# Editing a minibinder against a DUF6950 family protein

The target is a DUF6950 family protein from Alphaproteobacteria.

Target sequence: MHLDDYLDAASRRPWIYGGGHDGWQGHDCTLFLANWAHSFGRGDPGVYRGSYATKEEAVAIIERARGLVPLIMTALVNVGWRGRDGDPQDGDIGVVVCDGIDVGAIRRGRRWIIADEHQLAHLPGNLFIRTVWHP

Starting binder sequence: MELKEELIRIFKLMYEFKRRRFRRGAEEEEDEEDEEDQYRSVAIEMFNYFKDLPEEQVAKIAEAQFYSDDPELRKLIERFLELFREYRKEQ

Computed backbone of the complex, before any changes:
């Protein structure tokens, strides 16, 4: 799937922690990433999809993984993504630091795209990168 | 030196290697102590995650995450996995 087509579709997707009962009715901040990676046809990295329904449950999953980076890294490696060598490229997934907070994002041009409860937000491309993966 | 601390140090070096490639030779990075703390923070997170995983899974993740044709980075991965095996024997 082309990145711009994905982002356009994702901009209309409802916010539902865990994606809803079947896990595909909406997205949250991490399922936004998982849906993009899933579109590459190598399996669904959203291993907790459909298994939670609240923010508190989503936070507990991240804490059990010891952080957002370990959670995303393990999920992406298991579907064939690798750590990016060099500068991020369009379609890469990364964990970046925004206002002291780790956020998962998709690279597009000179921006990092995140899903929040109300919209897809466009963050500056020069935020500190904890790590980046490519398909 | 304690094996735990050496593992964290090597993991931090692997991250820095992957992130510093476009910054190599750049003058502005010498005063980025906050970046050093950020890489160490990630290394600690990953150590805490890896220490409870099977060795085979740790190797798979590390090799995928830090895949490179650079012989220095490949050597760091091999050293990390070697020391991780020693760490697990002592636990």
């Amino acid at each position: 799937m082309h990145l711009d087509d994905y982002l356009d579709a994702a901009s209309r997707r409802p916010w539902i922690y865990g994606g809803g009962h079947d896990g595909w009715q909406g997205h949250d901040c991490t399922l936004f990433l998982a849906n993009w990676a899933h579109s590459f046809g190598r399996g669904d990295p959203g291993v907790y999809r459909g298994s939670y329904a609240t923010k508190e449950e989503a936070v507990a999953i991240i804490e059990r993984a010891r952080g957002l980076v370990p959670l995303i890294m393990t999920a992406l490696v298991n579907v064939g993504w690798r750590g990016r060598d060099g500068d991020p490229q369009d379609g890469d997934i990364g964990v970046v630091v925004c206002d002291g907070i780790d956020v998962g994002a998709i690279r597009r041009g000179r921006r990092w795209i995140i899903a929040d409860e109300h919209q897809l937000a466009h963050l500056p491309g020069n935020l500190f990168i904890r790590t980046v993966w490519h398909p | 030196m304690e094996l735990k601390e050496e593992l964290i140090r090597i993991f931090k070096l692997m991250y820095e290697f992957k992130r510093r490639r476009f910054r190599r030779g750049a003058e502005e990075e010498e005063d980025e102590e906050d970046e050093e703390d950020q890489y160490r923070s990630v290394a600690i997170e990953m150590f805490n995650y890896f220490k409870d995983l099977p060795e085979e899974q740790v190797a798979k993740i590390a090799e995928a995450q830090f895949y490179s044709d650079d012989p220095e980075l490949r050597k760091l991965i091999e050293r990390f996995l070697e020391l991780f095996r020693e760490y697990r024997k002592e636990q």

All structures and binding effects described here are computed, and none is measured.

Mutant 1. The starting binder is the first reference, and its edits are Arg19 to Ile and Gln38 to Met. Predicted binding is essentially unchanged. In helix 1, Ile19 rests against target Ile129, as the arginine does. In helix 2, Met38 keeps the contact with target Phe128 and the backbone hydrogen bond to Arg130, and also reaches Val97. Nonpolar side chains seem acceptable here, but neither edit is kept.

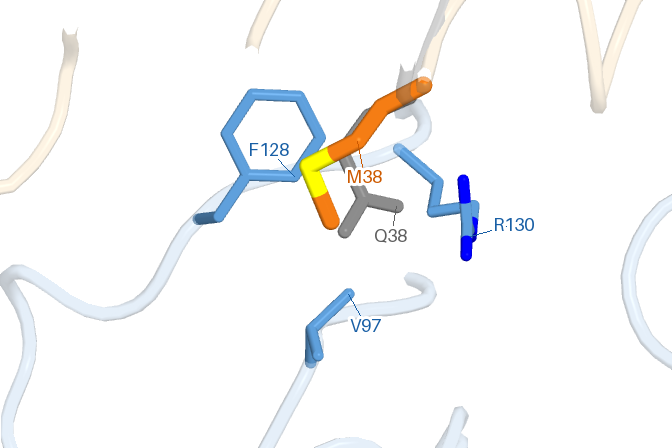
Gln38 to Met beside target Val97, Phe128 and Arg130, with the old side chain gray, the new one orange and target residues blue. Throughout, dashed lines are the polar contacts of just the one model drawn; some don't hold up in repeat predictions, and the text doesn't count them.

Mutant 2. Lys18 goes to Asn and Gln65 to Ile. Predicted affinity is much lower, and the model cannot place the binder with confidence. In the reference, Lys18 lies against target Asp85, while Gln65, in helix 3, touches target Met73 and Trp133 and hydrogen bonds to Thr131 and Trp133. An isoleucine side chain cannot make those bonds, a plausible cost, though the shorter, uncharged Asn18 may share the blame.

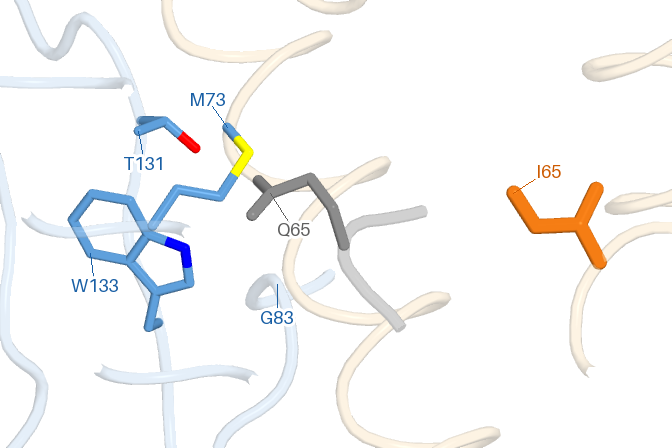
Gln65 to Ile, laid onto the reference pose, with target Met73, Gly83, Thr131 and Trp133.

Mutant 3. With Lys18 to Glu and Met46 to Val, predicted binding is reduced. Residue 18 leaves target Asp85, which a glutamate would tend to repel, and hydrogen bonds to Thr131 instead. Val46, in helix 2, still touches target Met73 but no longer reaches Pro70, and binder Arg19 loses target Ile129. Either the reversed charge or the smaller side chain could be responsible.

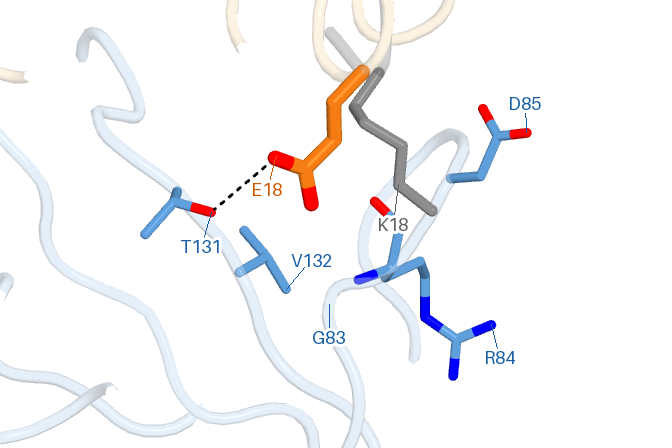
Lys18 to Glu, with target Gly83, Arg84, Asp85, Thr131 and Val132.

Mutant 4. The edits are Arg19 to Trp, Phe22 to Lys, Val42 to Tyr and Ile61 to Asn. By the model, this binder is far less likely to bind, and its position is uncertain. The original residues meet target Ile129, Asp87, Arg130 and the Met73–Thr74 pair, respectively. Bulky rings at 19 and 42 may crowd the interface, and Asn61 is a polar partner for a greasy methionine, but these effects cannot be separated.

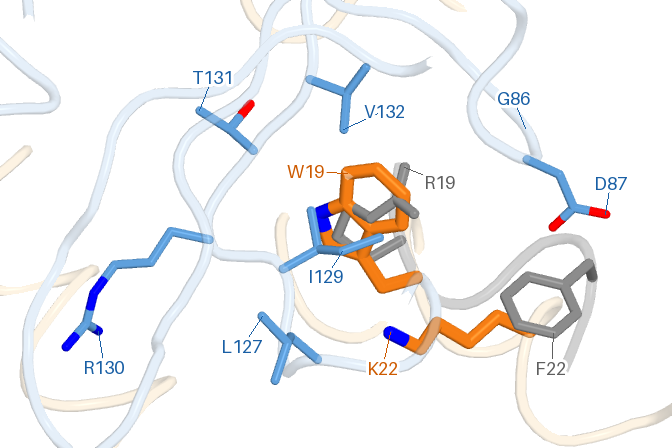
Arg19 to Trp and Phe22 to Lys, with target Gly86, Asp87, Leu127 and Ile129 through Val132.

Mutant 5. Arg19 to Lys is paired with Asn48 to Arg, and the mutant ranks lower, without a reliable pose. In the reference, Arg19 touches target Ile129 and Asn48, in helix 2, touches target Arg66. Lysine preserves the charge at 19, whereas Arg48 brings a new positive charge toward a positive target residue. Repulsion is a reasonable guess, though an untested one.

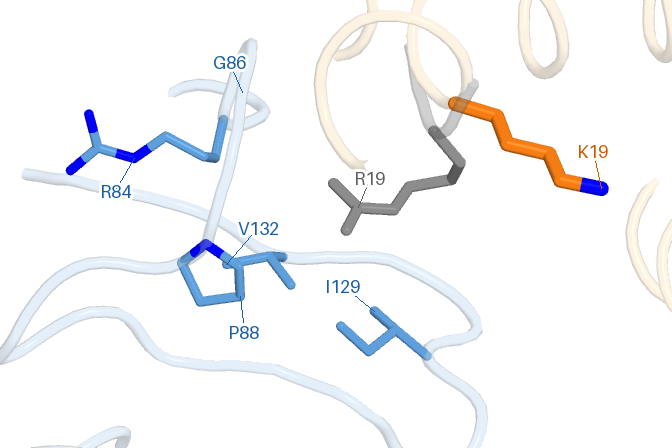
Arg19 to Lys, with target Arg84, Gly86, Pro88, Ile129 and Val132.

Mutant 6. Arg19 and Gln38 each go to Met. Predicted affinity stays about the same. Met19 keeps target Ile129 and adds Arg130, and binder Phe22 picks up target Val132. Met38 lies against target Phe128 and Arg130 but lacks the earlier backbone hydrogen bond. Extra touching evidently need not bring a net gain, and the starting binder remains the reference.

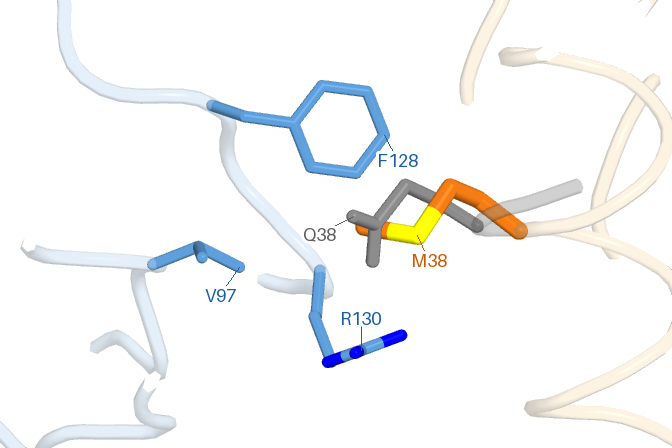
Gln38 to Met, with target Val97, Phe128 and Arg130.

Mutant 7. Glu45 goes to Arg and Ile61 to Leu. Predicted affinity is much higher. Glu45, in helix 2, sits close to the similarly negative target Asp102; Arg45 removes that pairing and only grazes Arg66. Leu61 keeps target Met73 and trades Thr74 for Val77, a more hydrophobic partner. Binder Lys18 gains a salt bridge to target Asp85 and binder Phe50 reaches target Met73, although binder Tyr49 stops packing against target Thr74. Charge relief and better nonpolar fit may both contribute. This mutant becomes the reference.

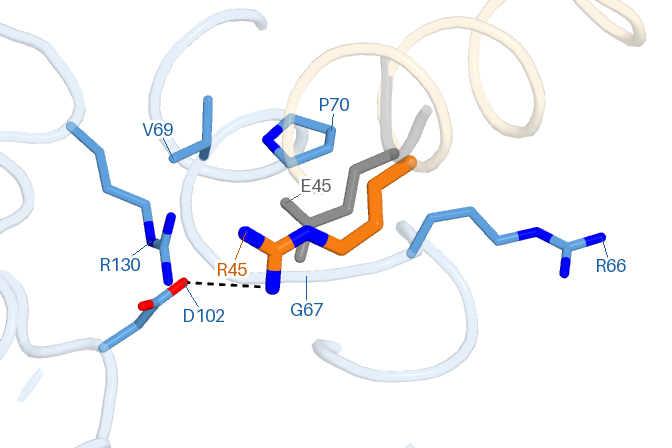
Glu45 to Arg, with target Arg66, Gly67, Val69, Pro70, Asp102 and Arg130.

Mutant 8. Tyr15 to Phe, Phe22 to Arg, Gly25 to Lys and Gln65 to Met are together predicted to diminish binding sharply. Phe15 slips off target Thr131 and just brushes Arg130. Arg22 keeps target Gly86 and Ile129 and adds Asp87, while residue 25 has no lasting contact in either form. Met65 still fits against target Met73 and Trp133 but loses the hydrogen bonds to Thr131 and Trp133. That loss echoes mutant 2 and is the leading suspect.

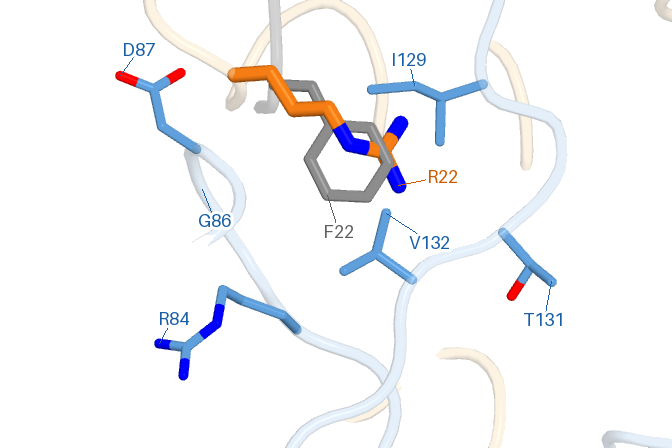
Phe22 to Arg, with target Arg84, Gly86, Asp87, Ile129, Thr131 and Val132.

Mutant 9. The edits are Lys18 to Gln, Arg19 to Gly, Phe50 to His and Ser68 to Thr. Predicted binding is reduced. Gln18 exchanges the salt bridge with target Asp85 for a hydrogen bond to Thr131, Gly19 loses target Phe128, and His50 hardly reaches target Met73. Thr68, in the loop after helix 3, turns a glancing contact with target Asp85 into a hydrogen bond. The new polar contacts apparently do not repay the lost charge pair and packing.

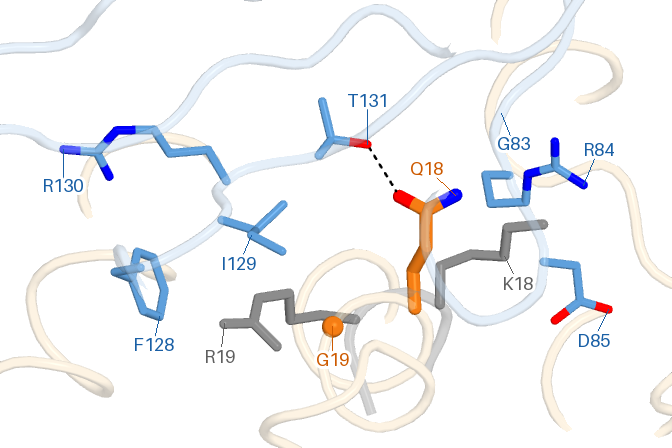
Lys18 to Gln and Arg19 to Gly, with target Gly83 through Asp85 and Phe128 through Thr131.

Mutant 10. Gln65 to Arg comes with Tyr67 to Phe. The mutant ranks far lower, and no dependable pose emerges. Tyr67, a loop residue, only skims target Arg82 in the reference, so Gln65 seems the greater loss. Arginine can donate hydrogen bonds, but it is longer, charged and unable to accept them as an amide does, which may make it a poor fit beside target Thr131 and Trp133.

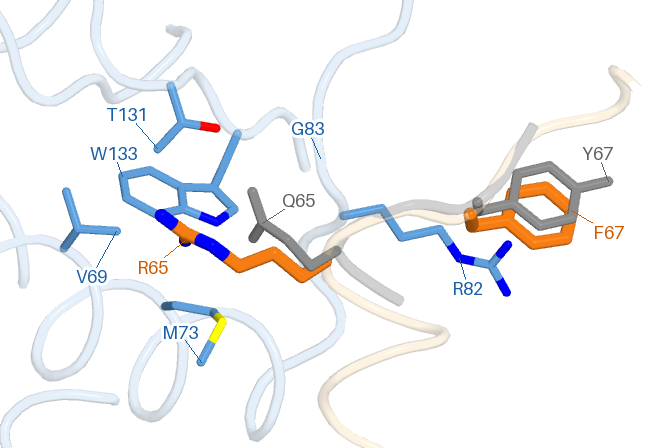
Gln65 to Arg and Tyr67 to Phe, laid onto the reference pose, with target Val69, Met73, Arg82, Gly83, Thr131 and Trp133.

Mutant 11. Phe22 goes to Arg and Gln38 to Leu, and predicted binding is improved. Arg22 lies along target Gly86 and Ile129, as the ring does. Where Gln38 touches only target Phe128 in this reference, Leu38 also packs against Arg130 and makes a backbone hydrogen bond to it. Binder Ser41 gains a hydrogen bond to target Arg130, and binder Val42 meets target Val69. Helix 2 may be seated more snugly, though neither edit is tested alone. Both carry forward into the new reference.

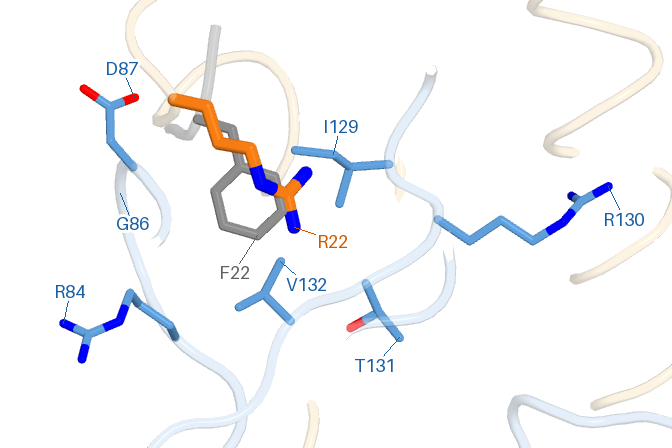
Phe22 to Arg, with target Arg84, Gly86, Asp87 and Ile129 through Val132.

Mutant 12. With Arg23 to His and Ser68 to His, predicted affinity is far lower. His23, in helix 1, keeps a backbone hydrogen bond to target Asp87 but gives up the arginine's packing and salt bridge there. His68 loses the serine's hydrogen bond to target Asp85. Both edits loosen the hold on the same acidic loop, which probably outweighs a new contact between binder Tyr15 and target Thr131.

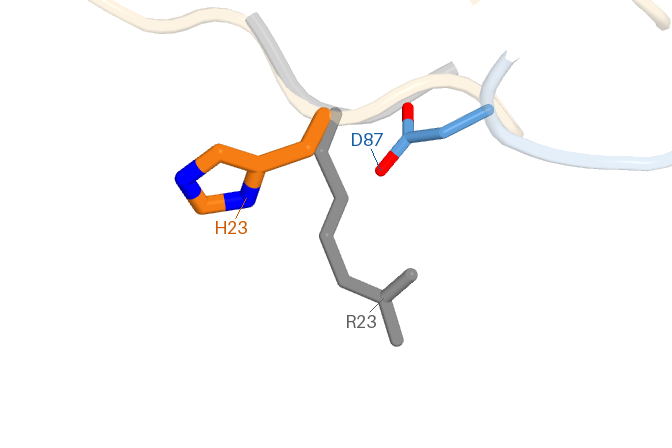
Arg23 to His beside target Asp87.

Mutant 13. Tyr15 to Phe, Ala26 to Val, Arg45 to Gln and Ala59 to Val make a binder that is more likely to bind, by the model. Phe15 settles onto target Thr131, which the tyrosine only brushes. Arg45 forms a salt bridge with target Asp102 in the reference but also lies near the positive Arg130; neutral Gln45 gives up both interactions and lines Arg66, Gly67 and Pro70. Neither valine contacts the target steadily. Binder Arg22, Tyr39 and Asp69 gain contacts with target Ile129, Arg130 and Asp85, respectively, while binder Glu35, Ser41 and Met46 lose some. No single edit can take the credit, and all carry forward into the new reference.

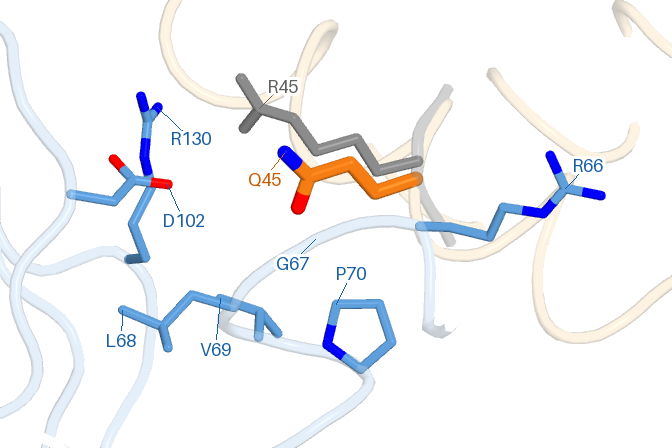
Arg45 to Gln, with target Arg66 through Pro70, Asp102 and Arg130.

Mutant 14. Arg23 goes to Ser and Phe66 to Thr. Predicted binding is greatly reduced, and the binder's placement is uncertain. The contacts explain little, since in this reference Arg23 only grazes target Asp87 and Phe66, in helix 3, has no stable partner on the target. Arg23 may supply a general attraction to the acidic loop, or Phe66 may support the binder's own fold.

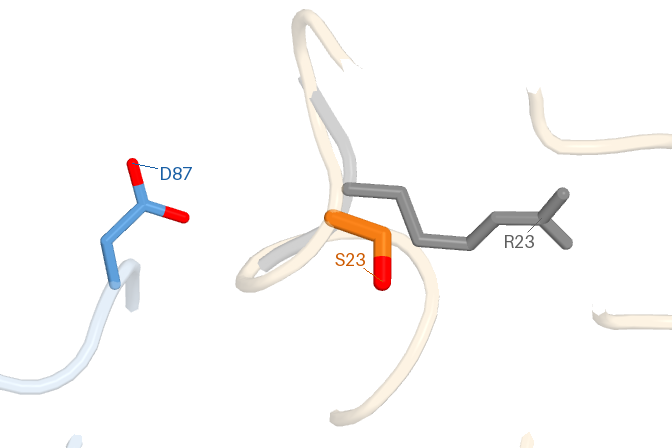
Arg23 to Ser, laid onto the reference pose, beside target Asp87.

Mutant 15. The edits are Asn48 to Asp, Gln65 to Met, Tyr67 to Ser and Arg88 to Lys. The mutant ranks lower. Asp48 still touches target Arg66, and residue 88, in helix 4, stays clear of the target. Met65 packs against target Met73, Thr131 and Trp133 without the glutamine's hydrogen bonds, and Ser67 retains little of the tyrosine's contact with target Arg82. Binder Phe15 and Tyr39 also lose contacts. Once again, filling the space at 65 seems not to be enough.

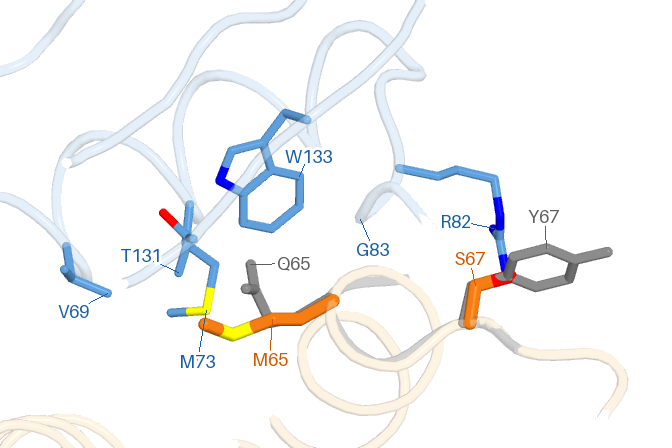
Gln65 to Met and Tyr67 to Ser, with target Val69, Met73, Arg82, Gly83, Thr131 and Trp133.

Mutant 16. Asp52 to Glu and Phe66 to Thr are predicted to diminish binding greatly. Locally both look attractive: Glu52, in helix 2, forms a salt bridge with target Arg66, which the aspartate scarcely reaches, and Thr66 hydrogen bonds to target Asp85 and, through backbone, to Arg82. However, binder Lys18 loses its bonds to target Arg84 and Asp85, and binder Phe15 leaves target Thr131. Mutant 14 shares the edit at 66, suggesting that the phenylalanine helps hold the binder in shape.

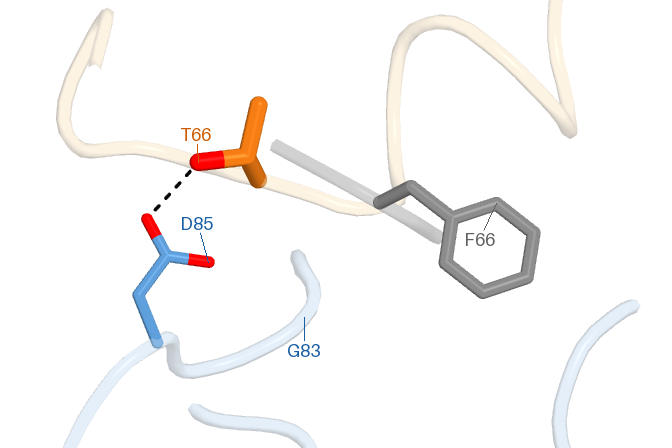
Phe66 to Thr, with target Gly83 and Asp85.

Mutant 17. Glu16 goes to Lys, Arg22 to Met, Leu38 to Arg and Gln45 to Glu. Predicted affinity is about the same. Residue 16 stays off the target. Met22 loses the hydrogen bond to the target's Ile129 backbone but packs among Pro88, Ile129 and Val132, and Arg38 keeps the leucine's contacts. Glu45 packs like glutamine while restoring a negative charge near target Asp102, and binder Lys18 loses its salt bridge. Gains may offset losses, so neither that charge nor that bridge appears decisive alone. The reference stays.

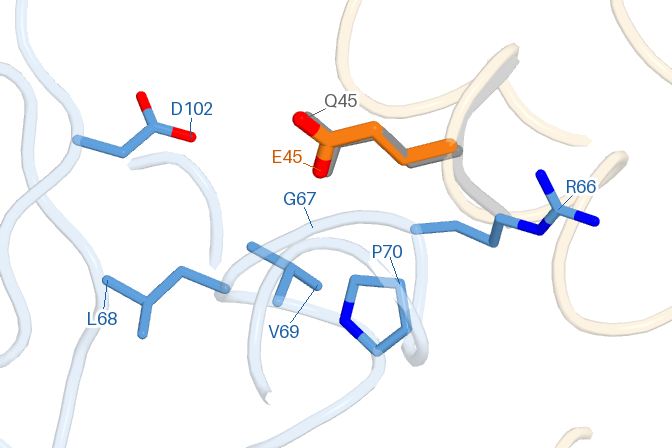
Gln45 to Glu, with target Arg66 through Pro70 and Asp102.

Mutant 18. Phe15 to Trp, Arg21 to Leu, Arg22 to Lys and Gln45 to Arg give a much lower predicted affinity, with no trustworthy pose. Leu21, in helix 1, cannot keep the arginine's salt bridge to target Asp85. Trp15 may be too large beside target Thr131, and Lys22 may not reproduce the hydrogen bond to target Ile129. Arg45 is present in earlier references, so the helix 1 edits are the likelier cause.

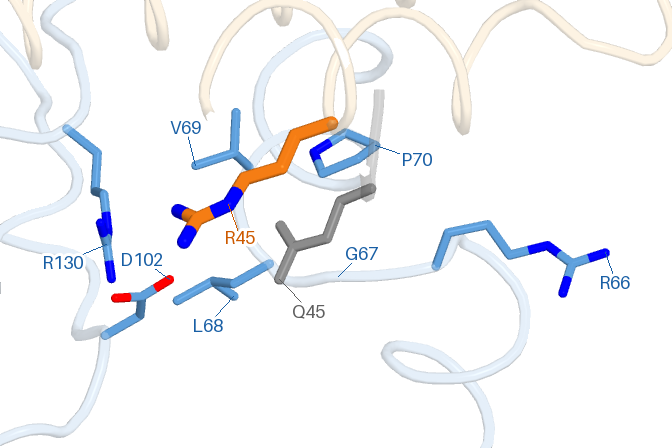
Gln45 to Arg, laid onto the reference pose, with target Arg66 through Pro70, Asp102 and Arg130.

The best design overall is mutant 13, which ranks far higher than the start and has a confidently predicted interface. It carries Tyr15 to Phe, Phe22 to Arg, Ala26 to Val, Gln38 to Leu, Glu45 to Gln, Ala59 to Val and Ile61 to Leu.

Final binder sequence: MELKEELIRIFKLMFEFKRRRRRRGVEEEEDEEDEEDLYRSVAIQMFNYFKDLPEEQVVKLAEAQFYSDDPELRKLIERFLELFREYRKEQ

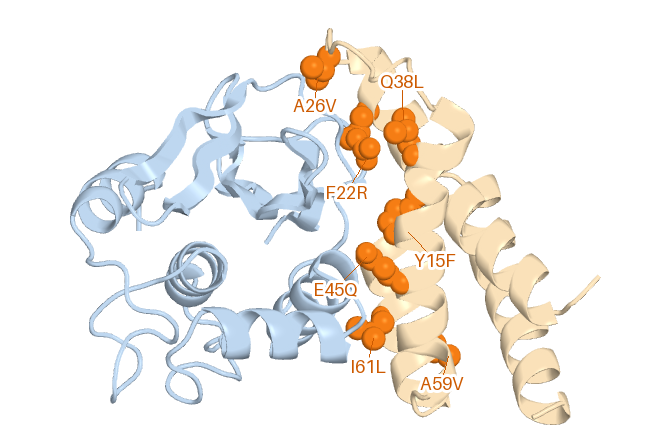
The final complex, with the target pale blue, the binder pale orange and side chains that differ from the start as orange spheres.

For this target, the predictions favor nonpolar cover over the helix bearing Met73 and Val77, supplied by binder Met46, Tyr49, Phe50 and Leu61. Beside that patch they favor Gln65, whose amide hydrogen bonds to target Thr131 and Trp133. Toward the target's Asp85–Asp87 loop they favor positive side chains at binder 18, 21 and 23, and a small hydrogen-bonding serine at 68.

Along target Phe128 to Thr131, the preferred binder has Phe15, Arg22, Leu38, Tyr39 and Val42, although 19, 22 and 38 tolerate some other long or nonpolar side chains. At 45, amid target charges of both signs, neutral glutamine fits well without being essential. The predictions argue against replacing Gln65, Lys18 or Arg23, putting small or polar residues on the Met73 patch, or exchanging Phe66 for threonine, even though it has no steady target contact. Because every mutant combines edits, these preferences are inferences rather than isolated effects.